Designing a minibinder against a PIN domain protein

The target is a PIN domain-containing protein from Verrucomicrobiae, and the sequence shown may be one domain of it.

Target sequence: MKAARRAGTWTFPGKSMHLLDTDTCVEILRGNGKVITRRRGVYGPVVTTEITASELFYGAAKSKDPAGNRQVVLEFLRTLEVLPISLVGAQFFGGSKAQLEAAGQLIPDADLWIASIARAVRAKIVTGKSRHLSRIPGVECEDWIRG

Starting binder, 68 residues: MKKKIKKKLERLFKWAKILFPKEDVEFFKKLVEKYNPKTKKDFREIYKEAKKSGNYDLENAILKLLEE

The two are predicted to dock like this:
């Protein structure tokens, strides 16, 4: 059975979906050989989010070569699916934010959106912030930068 | 193959060699050799093959090229 390719839903027997957060994408774009080697070893779907895409385009717009770096970002984003915020992701965001607030453990909204989208599609988050993101219930992390 | 399509294909191969498993890059090379694409219509055949194989990252990359 082939995996379903629908908005925010992936089913893939025997393989995990990996969702790259912004710091991992930045390290790939910087040419980090360790991170690139880990990326090349993944046979399941590799995705990111529109939140990460926004951050990468912001970085390009503020760089010394905005047009050139915008093109690099576009080409990189072609290599993986860019997931939107979904209604299921929004439900996870609201619940997690209330839970973290009650515990005095709030995180930046951008990170919480990325984690919430990952929960919606049951992806592992690839992040250098795994200690912070692992506080969120139902979130599984990998760290390609330090781990 | 038109100049614009050739350049897009060349850039995708560059990124695929960096980011995709070697088996996926080899599969893509074989599809290009088999279909010898010159137009968007030829690329649609390659897309269909990538979709059938279950190679999701390659399928997505080809689809994005077609939409440009």
């Amino acid at each position: 059975m082939k995996a379903a390719r629908r908005a925010g839903t992936w089913t893939f027997p025997g393989k995990s979906m990996h969702l790259l957060d912004t710091d991992t994408c930045v390290e790939i774009l910087r040419g980090n050989g360790k991170v690139i080697t880990r990326r090349r070893g993944v046979y399941g779907p590799v995705v990111t989010t529109e939140i990460t895409a926004s951050e990468l385009f912001y970085g390009a717009a503020k760089s010394k070569d905005p047009a050139g770096n915008r093109q690099v970002v576009l080409e990189f984003l072609r290599t993986l699916e860019v997931l939107p915020i979904s209604l299921v992701g929004a439900q996870f965001f609201g619940g997690s934010k209330a839970q973290l607030e009650a515990a005095g453990q709030l995180i930046p909204d951008a990170d919480l959106w990325i984690a919430s989208i990952a929960r919606a599609v049951r992806a592992k988050i690839v992040t250098g912030k795994s200690r912070h993101l692992s506080r969120i219930p139902g979130v599984e992390c990998e760290d390609w930068i330090r781990g | 193959m038109k100049k614009k399509i050739k350049k897009k294909l060349e850039r995708l191969f560059k990124w695929a060699k960096i980011l995709f498993p070697k088996e996926d890059v080899e599969f893509f090379k074989k599809l290009v050799e088999k279909y010898n694409p010159k137009t968007k219509k030829d690329f649609r055949e390659i897309y269909k093959e990538a979709k059938k194989s279950g190679n999701y990252d390659l399928e997505n990359a080809i689809l994005k090229l077609l939409e440009e």

The site on the target includes helical residues I28, L29, I36, R39, R40, V72 and E75 through T79, loop residues V42 through P45 and L80, and strand residues V46 and E81. All structures and binding effects here are computed estimates that only experiments could confirm. Mutations always refer to the binder, and each candidate is built from and compared with the best design so far.

1. Problem: How does K17V + N60E compare with the starting design? Solution: It ranks far lower and is not carried forward. Binder K17, in helix 1, only grazes target R40, but N60, in helix 4, hydrogen-bonds to the backbone of target R78 and L80 and rests against E81. Glutamate cannot donate such bonds and might repel E81. The candidate has no reliable modelled placement, so this is an inference from the old contacts.

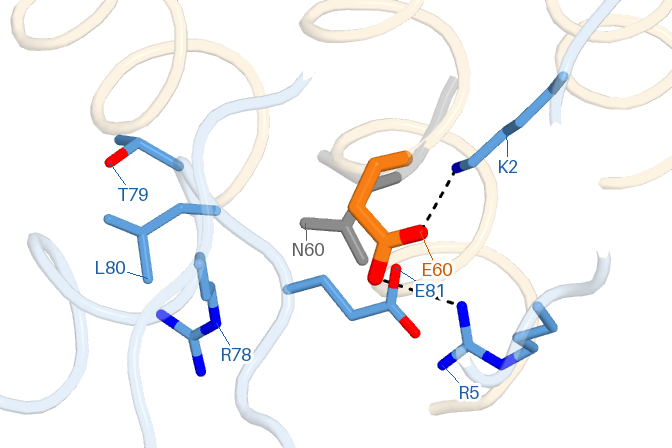
N60E near target R78, T79, L80 and E81, with the old side chain gray, the new one orange and target residues blue. Each close-up shows one of several predicted models, with close polar atoms joined by dashes; only those that persist from model to model count as bonds in the text.

2. Problem: What does W15Y + P21K do? Solution: It comes out far behind in the prediction, with no dependable bound arrangement. Binder W15, in helix 1, covers target V72, E75, F76 and T79 and hydrogen-bonds to E75, while loop residue P21 lies against target R40 and Y43. Tyrosine may cover too little surface, and lysine would bring positive charge toward R40.

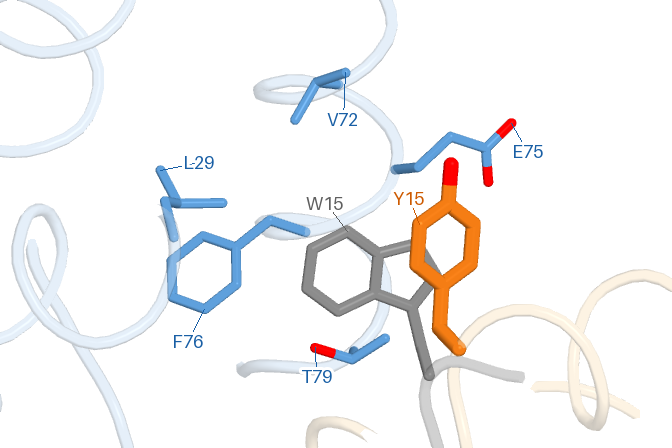
W15Y beside target L29, V72, E75, F76 and T79.

3. Problem: How does L19A + K52R + S53A fare? Solution: Predicted binding is much worse, and the binder cannot be placed with confidence. Binder K52 and S53, in helix 3, make no lasting contact with the target, whereas L19, in helix 1, nestles against target R39, F76 and T79. The shorter alanine is the likeliest cause, though it is not tested alone.

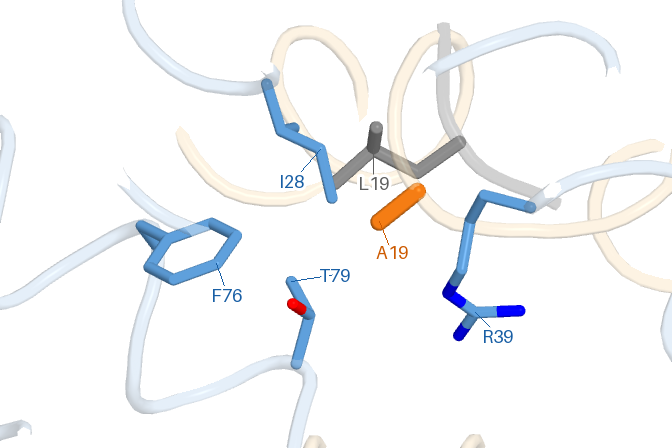
L19A among target I28, R39, F76 and T79.

4. Problem: What follows from R11V + Y56G + L63I? Solution: The candidate ranks worse. In binder helix 1, V11 still touches target E75 but lacks arginine's salt bridge, although binder K14 forms one instead. In helix 4, G56 gives up tyrosine's contacts with target W10 and P45, and position 63 stays off the interface. The binder also moves, and its L65 and E68 lose hold of target R78. Glycine may both remove useful surface and loosen the helix.

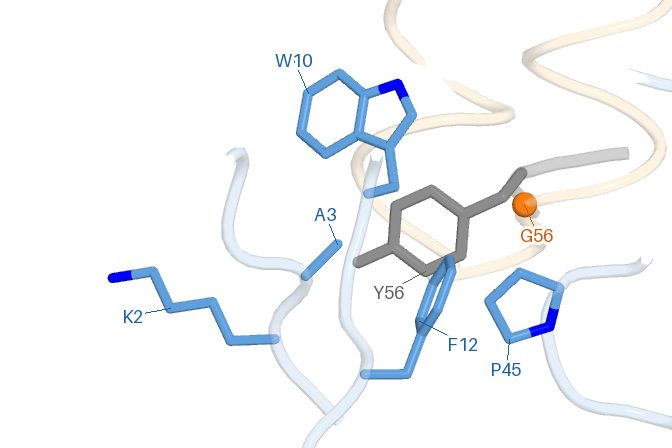
Y56G near target W10, F12 and P45.

5. Problem: How does Y56H + D57Q rank? Solution: It comes out ahead in the prediction and becomes the best design so far. Binder H56 keeps contact with target P45 while letting go of W10. Binder D57 had a salt bridge with target R39 and a hydrogen bond to the V46 backbone. Q57 instead hydrogen-bonds to R39 and to the backbone of target V42 and G44, and leans on V46. An amide both donates and accepts hydrogen bonds, which plausibly suits this loop. Binder W15 and L19 also reach target L29 and I28, respectively.

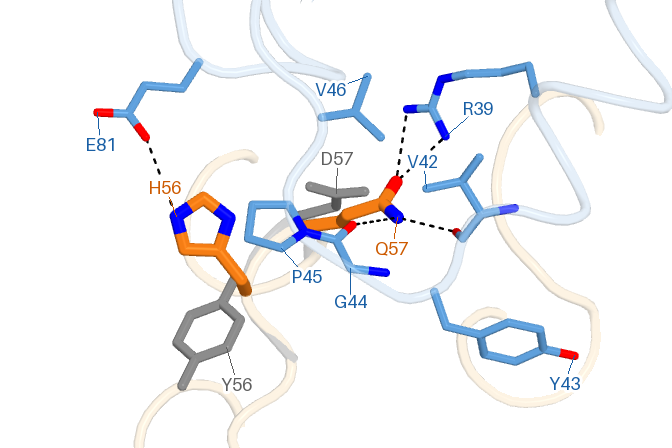
Y56H + D57Q beside target R39, V42, G44, P45 and V46.

6. Problem: What is the effect of R11M + L19Q? Solution: The pair is predicted to weaken binding greatly, leaving no trustworthy complex. Methionine cannot reproduce binder R11's salt bridge with target E75. Binder L19 sits among target I28, I36, R39, F76 and T79, a largely nonpolar patch where glutamine's amide would probably be poorly satisfied.

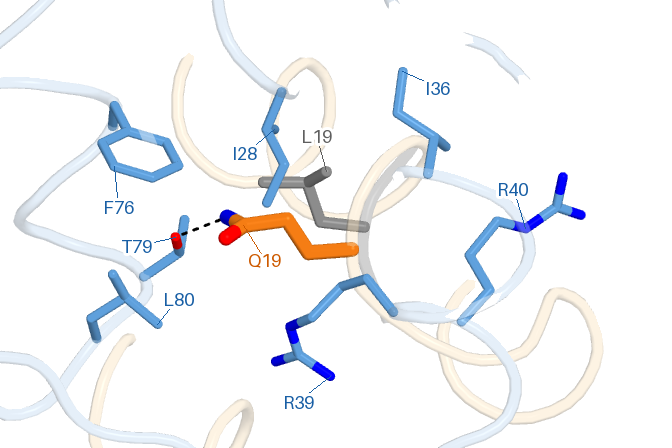
L19Q among target I28, I36, R39, F76 and T79.

7. Problem: Where does L19M + Q57G rank? Solution: Far lower. Binder M19 still meets target R39, F76 and T79 and adds L80, but loses I28 and I36. Binder G57 has no side chain to bond with target R39 or the neighbouring loop. The binder settles differently, with its F20 leaving target R39 and its P21 leaving R40. Either mutation could be responsible.

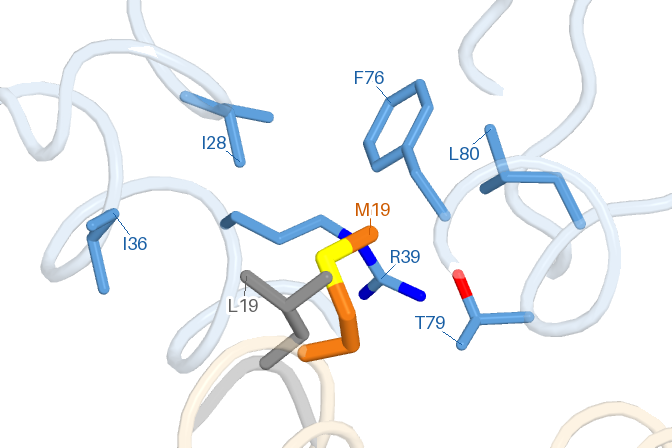
L19M with target I28, I36, R39, F76, T79 and L80.

8. Problem: How does F20K + N60H perform? Solution: It falls far behind in the prediction, and no convincing bound position emerges. Binder loop residue F20 lies against target R39 and T79, so lysine would replace an aromatic surface with a like charge beside the arginine. Histidine may be too bulky where binder N60 bonds to the backbone of target L80.

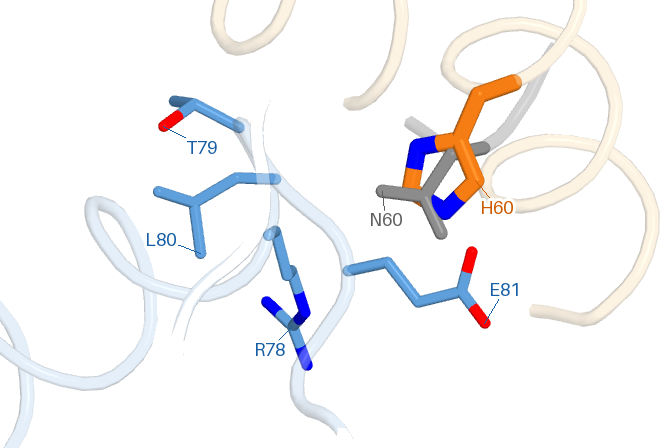
N60H beside target R78, T79, L80 and E81.

9. Problem: What happens with L19Q + H56I? Solution: This candidate is predicted to bind far worse and cannot be reliably placed. Isoleucine removes the binder ring that rests on target P45, and glutamine again puts a polar group by target I28, I36 and F76. A similar result with a different partner mutation strengthens the suspicion that L19Q is costly.

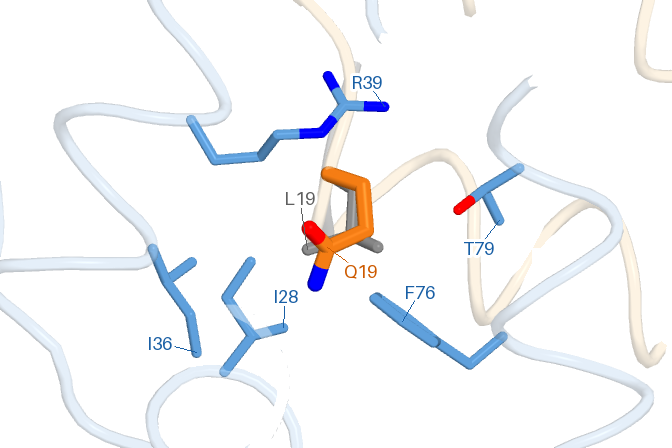
L19Q, laid onto the earlier design's pose, near target I28, I36, R39, F76 and T79.

10. Problem: How does L19T + Q57L + E68W compare? Solution: It ranks much worse, and its bound arrangement is uncertain. Threonine is shorter and more polar than binder L19, and leucine cannot make Q57's hydrogen bonds to target R39, V42 and G44. Tryptophan removes the salt bridge between the binder's terminal E68 and target R78. These likely costs cannot be separated.

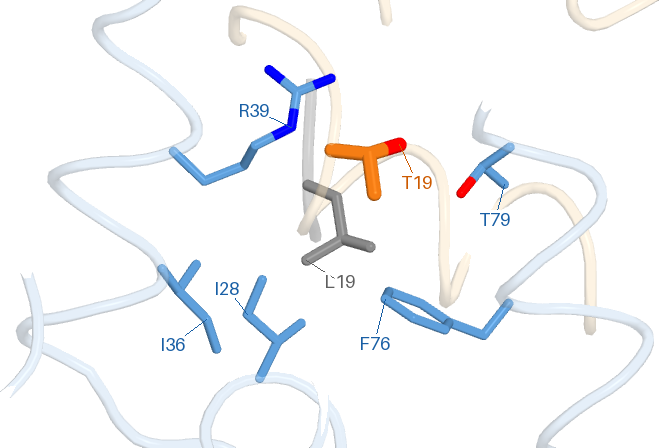
L19T among target I28, I36, R39, F76 and T79.

11. Problem: What does R11S + Q57N do? Solution: It is predicted to strengthen binding, and both mutations pass into the best design so far. Binder S11 only brushes target E75 and R78, so the R11 salt bridge is dispensable here. The shorter N57 keeps hydrogen bonds to target R39 and the V42 backbone but gives up G44 and V46. Binder H56 now touches target G44, and binder N60 adds a bond to the target R78 backbone and contact with L80. Helix 4 may be better seated, though neither mutation can take sole credit.

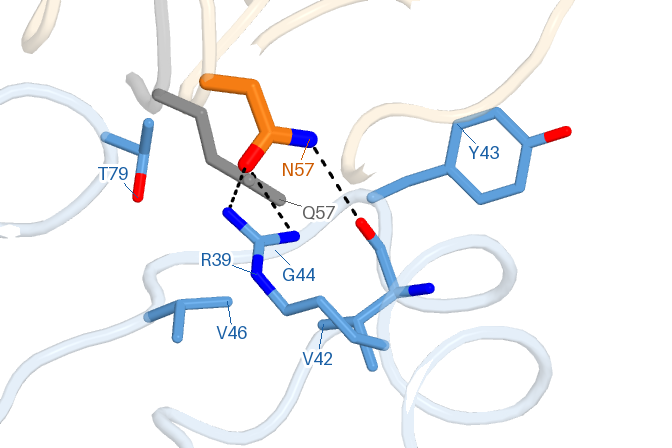
Q57N beside target R39, V42, G44 and V46.

12. Problem: What comes of F20W + L66I? Solution: The ranking is about level, and neither mutation is kept. Binder W20 trades contact with target R39 for a hydrogen bond to the T79 backbone, while position 66 remains away from the target. As the binder repositions, its K64 gains bonds to the backbone of target L77 and L80, but its N57 loses the bond to target V42. Gains and losses may cancel.

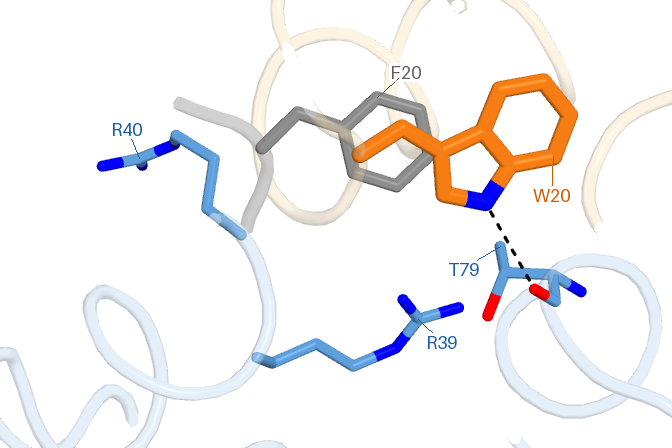
F20W near target R39, R40 and T79.

13. Problem: How does I18E + F20E + K64V fare? Solution: It comes out far behind in the prediction. Binder E18 retains a backbone bond to target R40 but loses isoleucine's contact with I36. Binder E20 forms a salt bridge with target R39 yet leaves T79, and V64 hardly reaches target R78. The binder shifts, and its W15 loses target V72 and the bond to E75. The new charge pair seems a poor exchange for nonpolar contact.

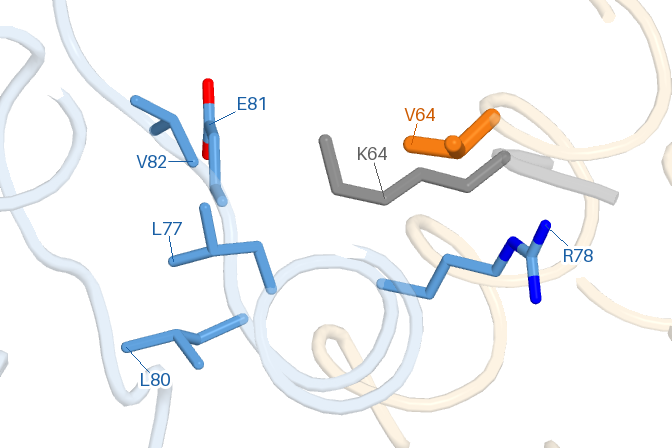
K64V near target L77, R78, L80 and E81.

14. Problem: What is the result of N57Q + N60Y? Solution: The candidate ranks lower. Binder Q57 recovers its contacts with target G44 and V46, but Y60 loses asparagine's bonds to the backbone of target R78 and L80 and only skims E81. Since Q57 served well earlier, the large tyrosine is the stronger suspect, although reverting position 57 may contribute.

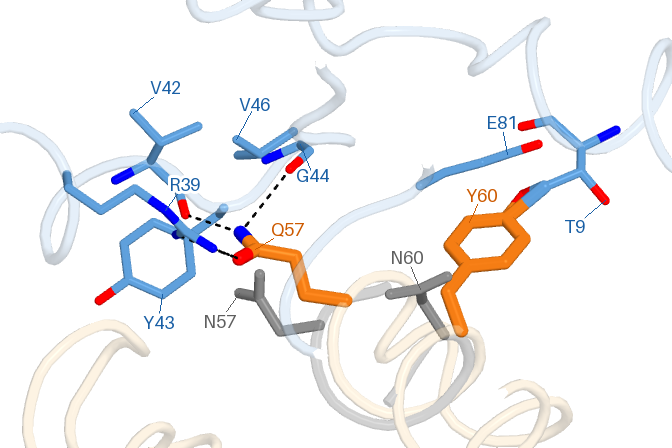
N57Q + N60Y with target R39, V42, G44, V46 and E81.

15. Problem: How does K14R + N60A + K64N rank? Solution: It ranks higher, and all three mutations enter the best design so far. Binder A60 keeps only a contact with target L80. One helical turn along, N64 takes over the hydrogen bonds to the backbone of target R78 and L80, where K64 had simply leaned on R78. This suggests that the target backbone favors an amide partner, which either position can supply. In helix 1, R14 loses lysine's salt bridge with target E75, so its contacts do not explain the gain.

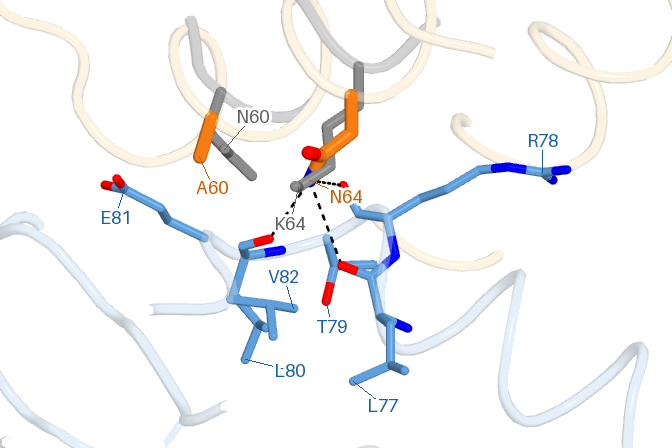
N60A + K64N along target L77, R78, T79, L80 and E81.

16. Problem: What does K22P + T39S change? Solution: Predicted binding is essentially unchanged, so the best design so far stands. Binder P22, in helix 2, adds a contact with target R40 that lysine lacked, while binder loop position 39 stays clear of the target. The added contact appears to matter little.

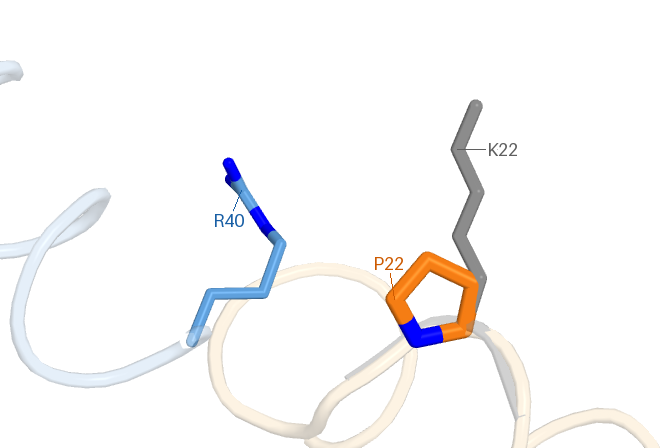
K22P beside target R40.

17. Problem: How does A61F + E68M compare? Solution: It is predicted to bind much worse and is set aside. In binder helix 4, F61 presses against target R78 and T79, which alanine scarcely touched. Binder M68 still contacts R78 but cannot form the salt bridge, and binder W15 loses target L29. Crowding by the ring, loss of the charge pair, or both may be to blame.

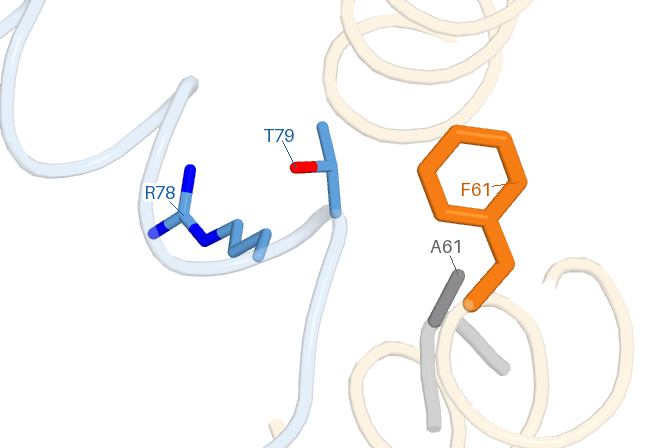
A61F beside target R78 and T79.

The best design overall is candidate 15, which differs from the start by R11S + K14R + Y56H + D57N + N60A + K64N. It ranks far better than the start, and its interface is predicted with confidence.

Final sequence: MKKKIKKKLESLFRWAKILFPKEDVEFFKKLVEKYNPKTKKDFREIYKEAKKSGNHNLEAAILNLLEE

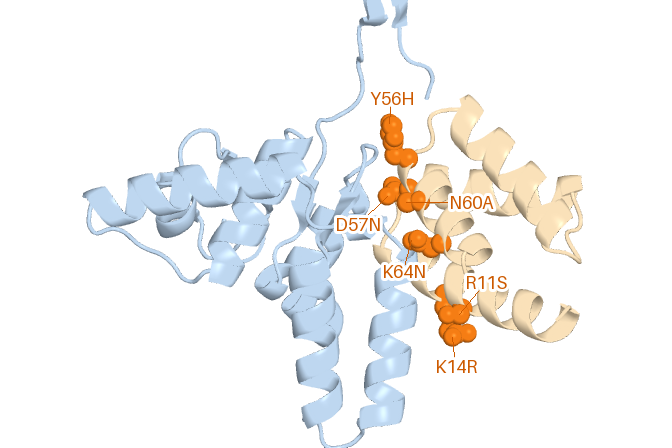
The whole final complex, with the target pale blue, the binder pale orange and side chains that differ from the start as orange spheres.

The predictions favor a nonpolar core from binder helix 1 and the following loop: W15 over target L29, V72, F76 and T79, I18 against target I36, and L19 between target I36 and F76. Every candidate that replaces L19 ranks far lower, though always with other mutations present. An aromatic residue suits binder position 20, beside target T79, and P21 covers target R40 and Y43. Salt bridges from binder positions 11 and 14 to target E75 appear optional.

Along helix 4, the predictions favor a ring such as histidine at binder position 56 against target P45, and an amide at 57 for target R39 and the V42 backbone. They also favor asparagine at 64 for the backbone of target R78 and L80, paired with alanine at 60, and a terminal E68 opposite target R78. Since mutations always come in groups, the cautions are inferences: avoid smaller or polar residues at binder position 19, charges at 18 and 20, glycine at 56 or 57, and bulky side chains at 60 or 61.